The target was a WGR domain-containing protein from Pseudomonadota.

Target sequence: MLLWRWESEYRWYEAEILCDLFGDWLIVRRWGGLYSGRHGEKTEVVPDLLSGVAVLFAIDRERKTRKPPYKRL

Starting nanobody (VHH), numbered sequentially along the chain: QVQLQESGGGLVQAGGSLRLSCAASGYDGVFISMGWYRQAPGKEREFVAAIFDGGTTRYADSVKGRFTISRDNAKNTVYLQMNSLKPEDTAVYYCAATAILPGRLLDYWGQGTQVTVSS

Predicted complex (target, then binder):
């Protein structure tokens, strides 16, 4: 399983590629404030592993262009 | 301790309908996916249907248009409405669910419920 995490000064973002027991590839996204106990979460199906990896790179590009920018850990 | 408990199986004539339920206990979160597999005697277990916490569904080709999967996230329960049943649908139906933790999956299986479709 692939899990990538990004943080900015006060916020975090995570994205994870998983394959469930039904054979479906999933992207799970979570986000929140670093000093908050609450977070958002969303799961989406992708066609295959390579599609999931492409999404991870797209998220990486998006996080790095935010203001303030996120850094991948 | 997480447990999945199926109900609703039984004997039905071809063309009939059954509704399977599977309730999860011992888990306070929302499963990322829930669904059904089935196994006929002498055959490998096969995928039937799955539903994700966002509502997206997927079906095996052999059941599309006849079976409908749904879930109630508040009850951690998944349902399988089976219409236009055929003798070929005769199998033990297993409920399955996946919970997700960072970096890993936790898979759970029910003990199965028998569905018998007579011709």
């Amino acid at each position: 399983m692939l899990l990538w995490r990004w943080e900015s000064e006060y916020r975090w973002y995570e994205a994870e590629i998983l394959c469930d027991l039904f054979g479906d590839w999933l992207i799970v996204r979570r986000w929140g404030g670093l000093y908050s106990g609450r977070h958002g979460e969303k799961t989406e199906v992708v066609p295959d592993l390579l599609s999931g990896v492409a999404v991870l790179f797209a998220i990486d590009r998006e996080r790095k262009t935010r203001k303030p920018p996120y850094k991948r850990l | 301790q997480v447990q999945l408990q199926e109900s609703g199986g039984g004997l039905v004539q071809a063309g009939g309908s059954l509704r399977l339920s599977c309730a999860a206990s011992g888990y306070d979160g929302v499963f990322i996916s829930m669904g059904w597999y089935r196994q006929a005697p002498g055959k490998e277990r096969e995928f039937v249907a799955a539903i994700f916490d966002g509502g997206t569904t997927r079906y095996a080709d052999s059941v599309k248009g006849r079976f409908t999967i749904s879930r109630d996230n508040a009850k951690n329960t998944v349902y399988l409405q089976m219409n236009s049943l055929k003798p070929e649908d005769t199998a033990v139906y297993y409920c399955a669910a996946t919970a997700i933790l960072p970096g890993r999956l936790l898979d759970y299986w029910g003990q199965g419920t028998q569905v018998t479709v007579s011709s």

All structures and binding outcomes here were computed rather than measured.

## Step 1: G35W

With G35W, the binder was predicted to hold the target less firmly. G35, in CDR1, had only grazed target F22, and the tryptophan variant could not be placed reliably on the target. Probably there was no room for an indole so close to that ring. The starting design remained the parent sequence.

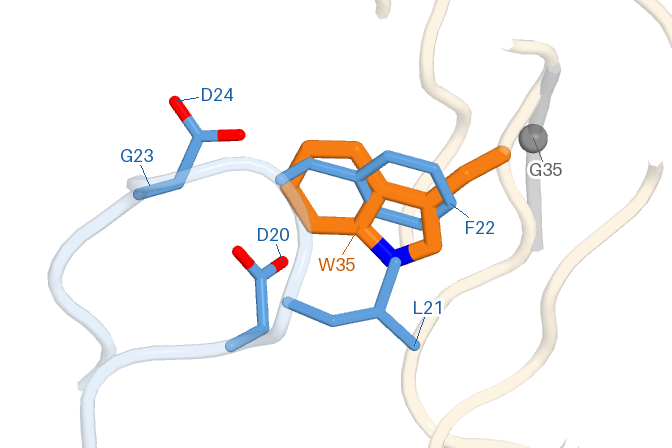
G35W laid onto the parent pose near target L21 and F22, with the old residue gray, the new one orange and target residues blue. These views use one predicted model apiece and draw its polar contacts as dashes; the discussion ignores those that don't recur across predictions.

## Step 2: I32Y

The predicted outcome of I32Y for target engagement was essentially no change. In CDR1, I32 had rested against target L26 and T43. The tyrosine kept L26, gave up T43 and reached target D20 and D24, hydrogen-bonding to the latter. Binder F52 gained target F22 but lost V45, and binder A96 lost target L21. The gains and losses apparently cancelled, and the mutation was not kept.

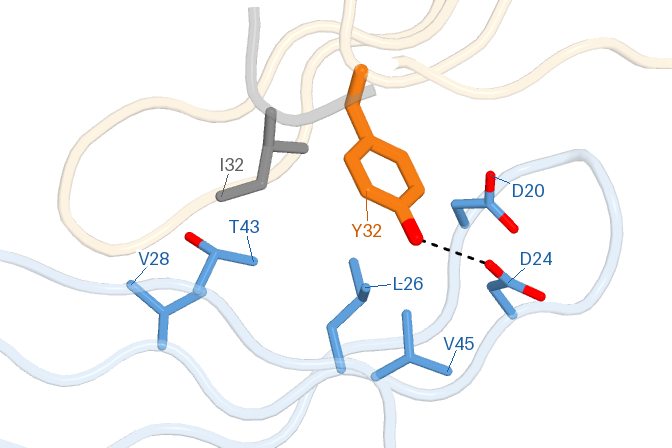
I32Y among target D20, D24, L26 and T43.

## Step 3: S33Y+A97I

Following S33Y+A97I, the nanobody was expected to bind less tightly. Binder S33 had hydrogen-bonded to target D20 and leaned on F22, whereas A97, in CDR3, only brushed target L21. No convincing complex emerged. A bulky ring in the serine's place seemed the likelier problem, but the mutations were not separated, and both were dropped.

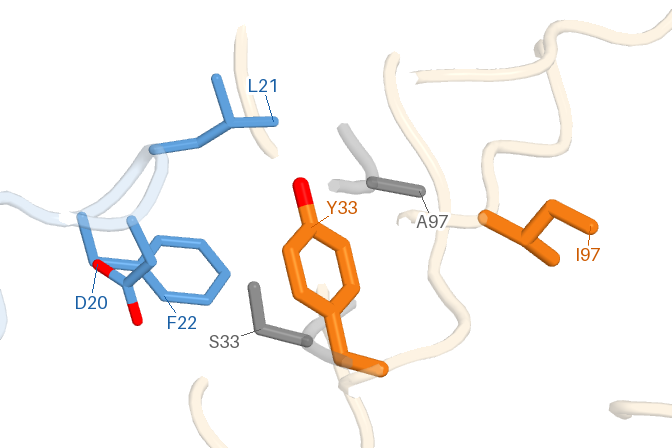
S33Y+A97I beside target D20, L21 and F22.

## Step 4: G35M

When G35M was introduced, the computed verdict was impaired binding. The glycine's light touch on target F22 again gave way to an uncertain binding mode. Since flexible methionine failed as rigid tryptophan had, I suspected that side-chain volume itself was the obstacle. The glycine stayed.

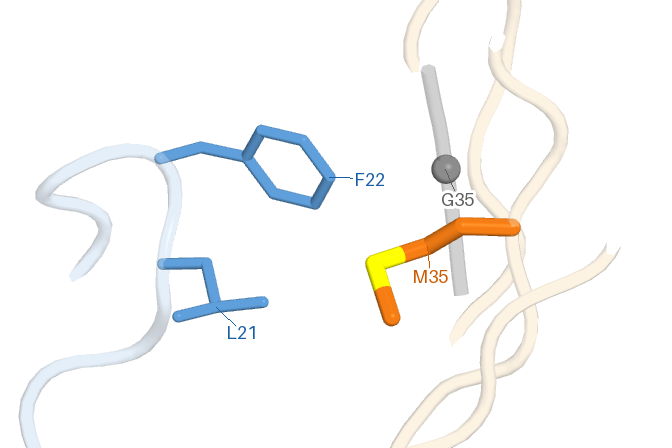
G35M next to target L21 and F22.

## Step 5: A96H

The thing to know about A96H was that it weakened the modelled interaction. The methyl of A96, at the base of CDR3, had nestled against target L21 and F22. A larger, more polar imidazole plausibly suited that hydrophobic spot poorly, though there was no dependable structure to confirm it. The alanine was retained.

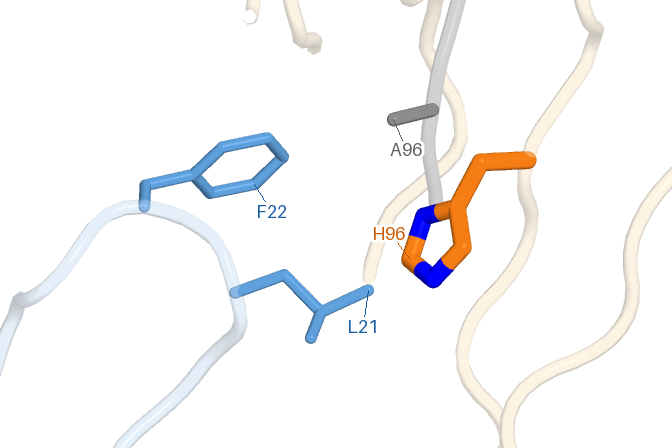
A96H alongside target L21 and F22.

## Step 6: I100L+P102R

Assessed for binding, the I100L+P102R variant was predicted to bind more strongly than the parent sequence. Both positions lay in CDR3. L100 touched target V28 just as the isoleucine had, and neither proline nor arginine at 102 made a consistent target contact. The contacts therefore did not explain the gain, and neither mutation could be credited alone. The pair entered the parent sequence.

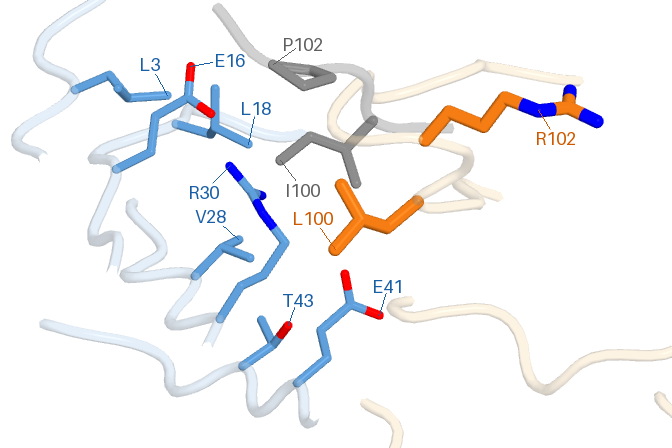
I100L+P102R with target L18, V28, R30, E41 and T43.

## Step 7: I32Y+F52Y+T56I

With I32Y+F52Y+T56I, the binder held the target far less firmly in the prediction. Binder I32 had lain against target L26 and T43, and F52, in CDR2, against target D24 and V45, while binder T56 had no stable partner. The triple mutant found no well-defined orientation. Two new tyrosines may have crowded this part of the interface, but T56I could also have contributed. None was carried forward.

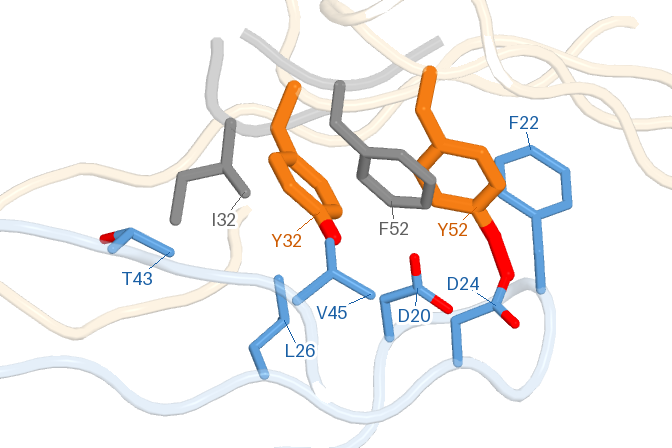
F52Y and I32Y near target D20, D24, L26 and V45.

## Step 8: F52K

For modelled engagement of the target, F52K was an improvement. The lysine preserved the phenylalanine's contacts with target D24 and V45, added L26, and formed salt bridges to both D20 and D24. Binder S33 also settled against target D20. The acidic pair seemed to reward a polar partner, while the lysine's methylenes could still cover the neighboring hydrophobic surface. K52 joined the parent sequence.

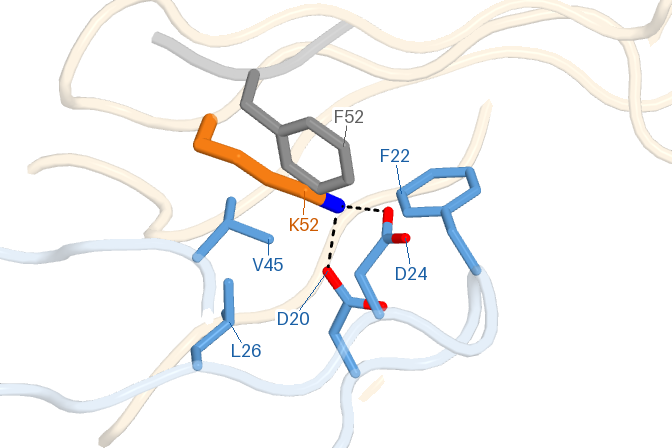
F52K with target D20, D24, L26 and V45.

## Step 9: S33V+R58Y+A96W

Following S33V+R58Y+A96W, predicted binding was far looser. Valine removed the hydroxyl that binder S33 had offered target D20. Tyrosine removed the charge of CDR2 residue R58, which had formed a salt bridge with target D24 and a hydrogen bond to the F22 backbone. Tryptophan added bulk where binder A96 had met target L21 and F22. Any of these could have hurt, and without a credible complex I could not apportion the blame. All were discarded.

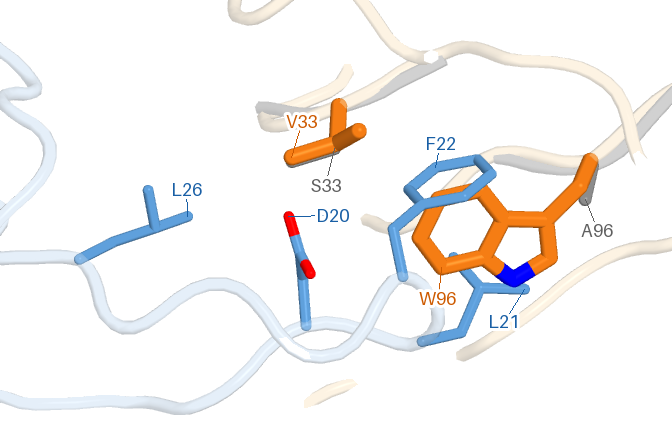
A96W and S33V superimposed on the parent pose, beside target D20, L21 and F22.

## Step 10: I32Y

When I32Y was introduced alongside K52, the predicted verdict for binding was impairment. The tyrosine kept the isoleucine's contact with target L26 and added D20, while binder L100 gained target T43 and binder L105 gained target D20. However, binder K52 came away from target L26 and V45, and binder S33 lost its packing against D20. A previously neutral mutation thus appeared to compete with its neighbors, and it was not kept.

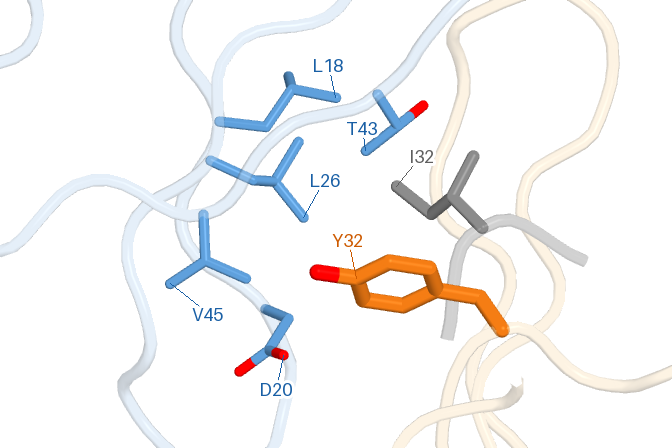
I32Y near target D20, L26, T43 and V45.

## Step 11: A97I+T98G

The main point about A97I+T98G was that it left the computed interaction about where it was. Binder residue 97 only skimmed target L21 either way. T98, also in CDR3, had contacted target D20 and hydrogen-bonded to the L21 backbone, and glycine gave up both. Binder L105 came into contact with D20, perhaps compensating. The parent sequence was unchanged.

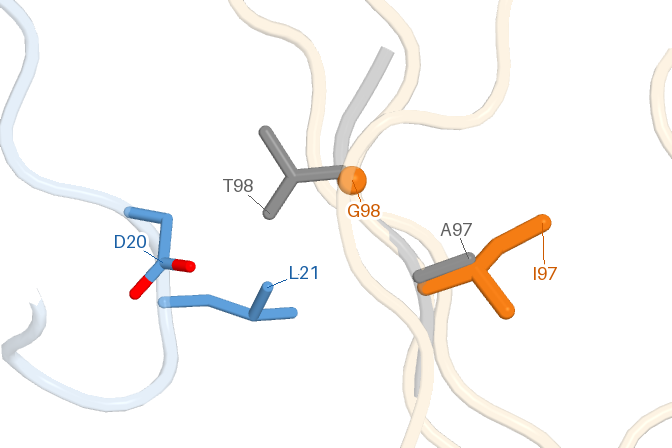
A97I+T98G beside target D20 and L21.

## Step 12: S33G

The S33G variant was predicted to bind less strongly than the parent sequence. Without the serine side chain, the hydrogen bond and packing with target D20 disappeared, leaving only a faint touch on F22. Binder I32 and K52 also lost target L26, and binder T56 lost target V45. A new contact between binder L105 and D20 was evidently too little to offset this, so the serine stayed.

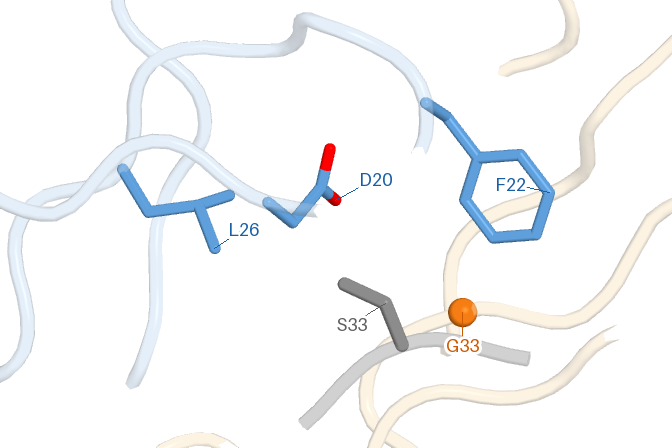
S33G with target D20, F22 and L26.

## Step 13: T98I+D107E

With T98I+D107E, the binder's predicted hold on the target was much weaker. I98 lay against target D20, L21 and F22 but could not reproduce the threonine's hydrogen bond to the L21 backbone. E107, in CDR3, touched L21 as the aspartate had. Binder L105 gained target D20, but binder S33 lost both its bond and its packing there, and binder I32 lost target L26. Surrounding a carboxylate with hydrocarbon while removing a donor may have been costly. The pair was rejected.

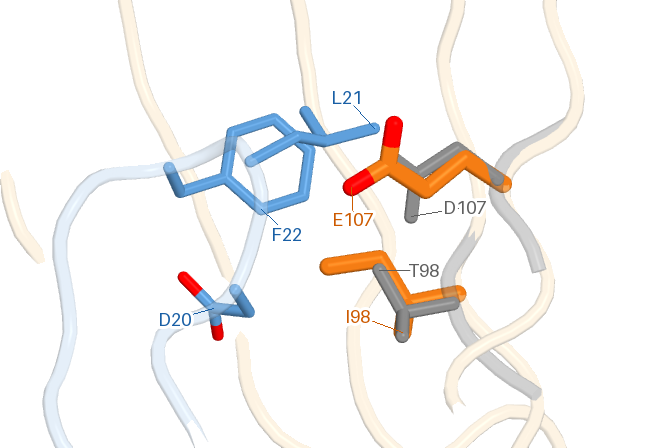
T98I+D107E next to target D20, L21 and F22.

## Step 14: S33G+K52Y+T98G

The computed outcome of S33G+K52Y+T98G was improved engagement. Y52 replaced the lysine's salt bridges with hydrogen bonds to target D20 and D24, and lay against both as well as L26 and V45. The glycines surrendered the bonds to target D20 and the L21 backbone. Elsewhere, binder I32 gained target T43 and binder L105 gained D20, while binder A96 lost target L21.

S33G had hurt alone, and T98G had been part of a neutral pair, so context probably mattered. My reading was that the glycines opened space around D20 while the tyrosine took over its hydrogen bonding. All three passed into the parent sequence together.

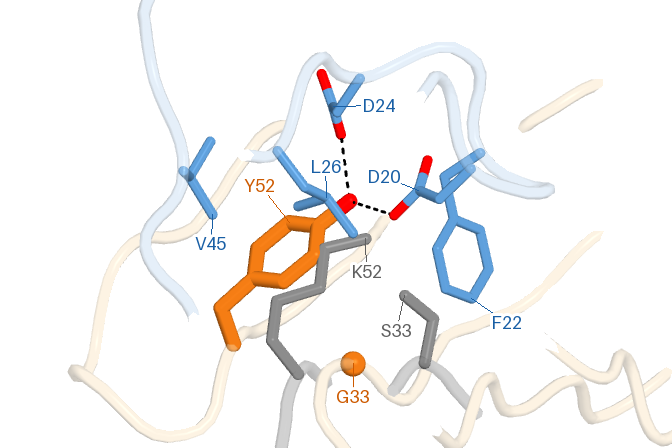
K52Y and S33G among target D20, F22, D24 and L26.

## Step 15: Y52W

After Y52W, the nanobody was expected to bind far less tightly. Tryptophan kept the tyrosine's packing partners and its bond to target D20, and added F22, while binder D53 gained a hydrogen bond to target T43. What vanished was the bond to target D24. That loss, or the awkward fit of a larger ring, apparently outweighed the extra contacts. Y52 stayed.

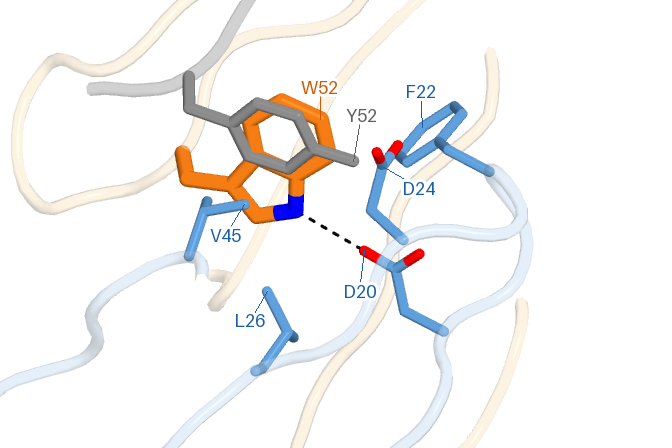
Y52W with target D20, F22, D24 and V45.

## Step 16: I32L+G35A

Once I32L+G35A was introduced, the modelled verdict was severely impaired binding. Binder I32 had contacted target L26 and T43, and binder G35 had sat at the edge of target F22, but the variant yielded no trustworthy arrangement. Given the earlier results at 35, even a methyl may have been too much, although the leucine could not be cleared. Neither was kept.

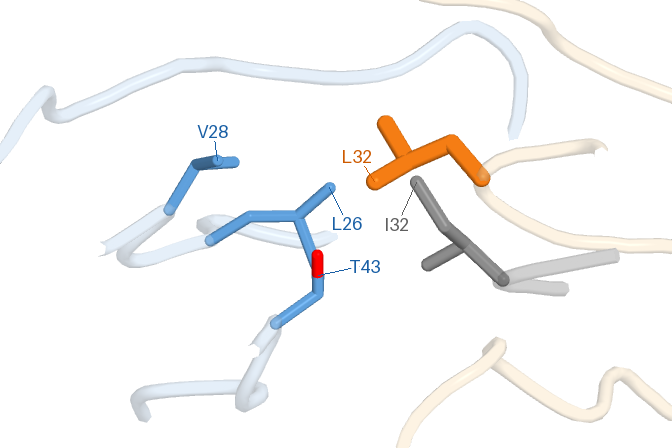
I32L near target L26, V28 and T43.

## Step 17: L100F

The thing to note about L100F was that it left the predicted interaction essentially alone. The ring maintained the leucine's contact with target V28 and extended to L18. This hydrophobic strand surface seemed to tolerate a larger side chain without rewarding it, and the parent sequence kept L100.

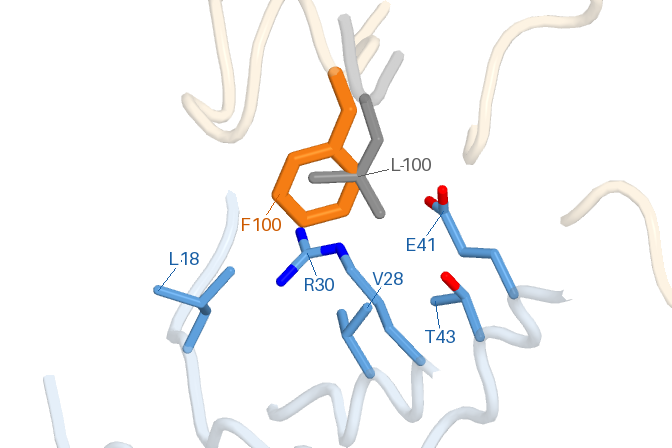
L100F beside target L18, V28 and T43.

## Step 18: Y52F+G98T+R102P

The Y52F+G98T+R102P variant was computed to bind far less strongly than the parent sequence. These reversions removed the hydroxyl linking binder Y52 to target D20 and D24, restored a side chain near target L21, and put proline at a position without a regular target contact. No reliable complex resulted. With glycine still at binder 33, D20 had neither the serine nor the tyrosine as a donor, a plausible cause that this step did not isolate. The reversions were dropped.

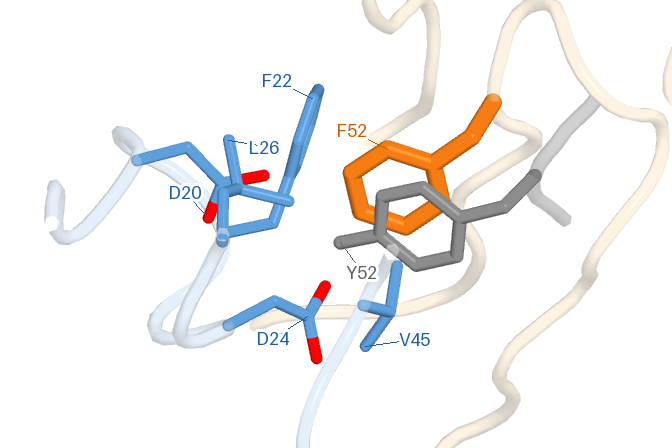
Y52F among target D20, D24, L26 and V45.

## Step 19: I32Y

With I32Y in this background, the binder was predicted to hold the target more firmly. Y32 kept both of the isoleucine's partners, target L26 and T43, and added D20. Binder Y52 exchanged target L26 for F22, binder L100 gained target K42 and T43, and binder W109 lost target L21. In the earlier single-mutation attempts Y32 had not contacted T43, and perhaps the changes at 33, 52 and 98 now let it sit better. The mutation was kept.

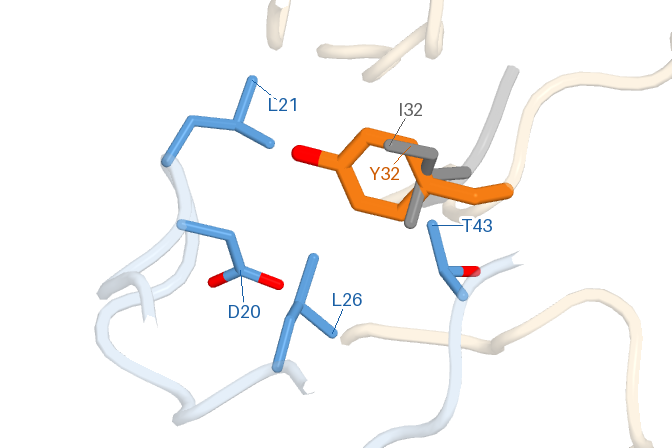
I32Y with target D20, L21, L26 and T43.

## The resulting design

The best design came from step 19 and carried I32Y+S33G+F52Y+T98G+I100L+P102R. Its predicted binding was far better than that of the starting nanobody, with moderate confidence in the modelled interface.

Final sequence: QVQLQESGGGLVQAGGSLRLSCAASGYDGVFYGMGWYRQAPGKEREFVAAIYDGGTTRYADSVKGRFTISRDNAKNTVYLQMNSLKPEDTAVYYCAAGALLRGRLLDYWGQGTQVTVSS

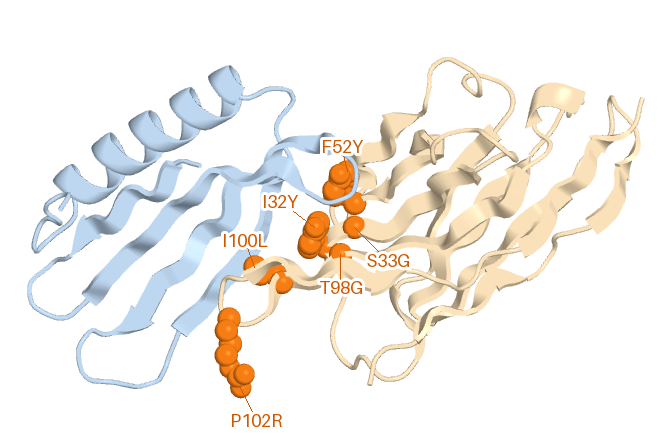
The whole final complex, with the target pale blue, the binder pale orange and side chains that differ from the start as orange spheres.

## What the target wanted

The predictions favored a close-fitting pocket for the target's L21–F22 loop. Binder Y37, F47, A50 and A96 surrounded F22 with aromatic and small side chains, Y37 bonded to the L21 backbone, and binder D107 lay against L21. Glycine at binder 35 and alanine at 96 were preferred, since every variant enlarging either fared worse.

At target D20 and D24, the predictions favored polar partners that also packed well. Binder R58 supplied a salt bridge to D24 and a bond to the target F22 backbone. At binder 52, lysine beat phenylalanine, and tyrosine accompanied by glycines at 33 and 98 did better still. Both engaged the two aspartates through polar bonds, whereas tryptophan bonded only to D20 and fared badly. Tyrosine at binder 32, spanning target D20, L26 and T43, helped only in that tyrosine-and-glycine setting.

Along the target's strands, leucine or phenylalanine at binder 100 served about equally against target V28, and binder L105 covered target L18, D20 and L26. In the final model, binder R102 and G103 bonded to target E41 through their backbones, which established no need for the arginine's charge. Overall, the predictions argued against adding bulk around F22, removing a donor to D20 or D24 without replacing it, and assuming that a mutation would behave the same once its neighbors had changed.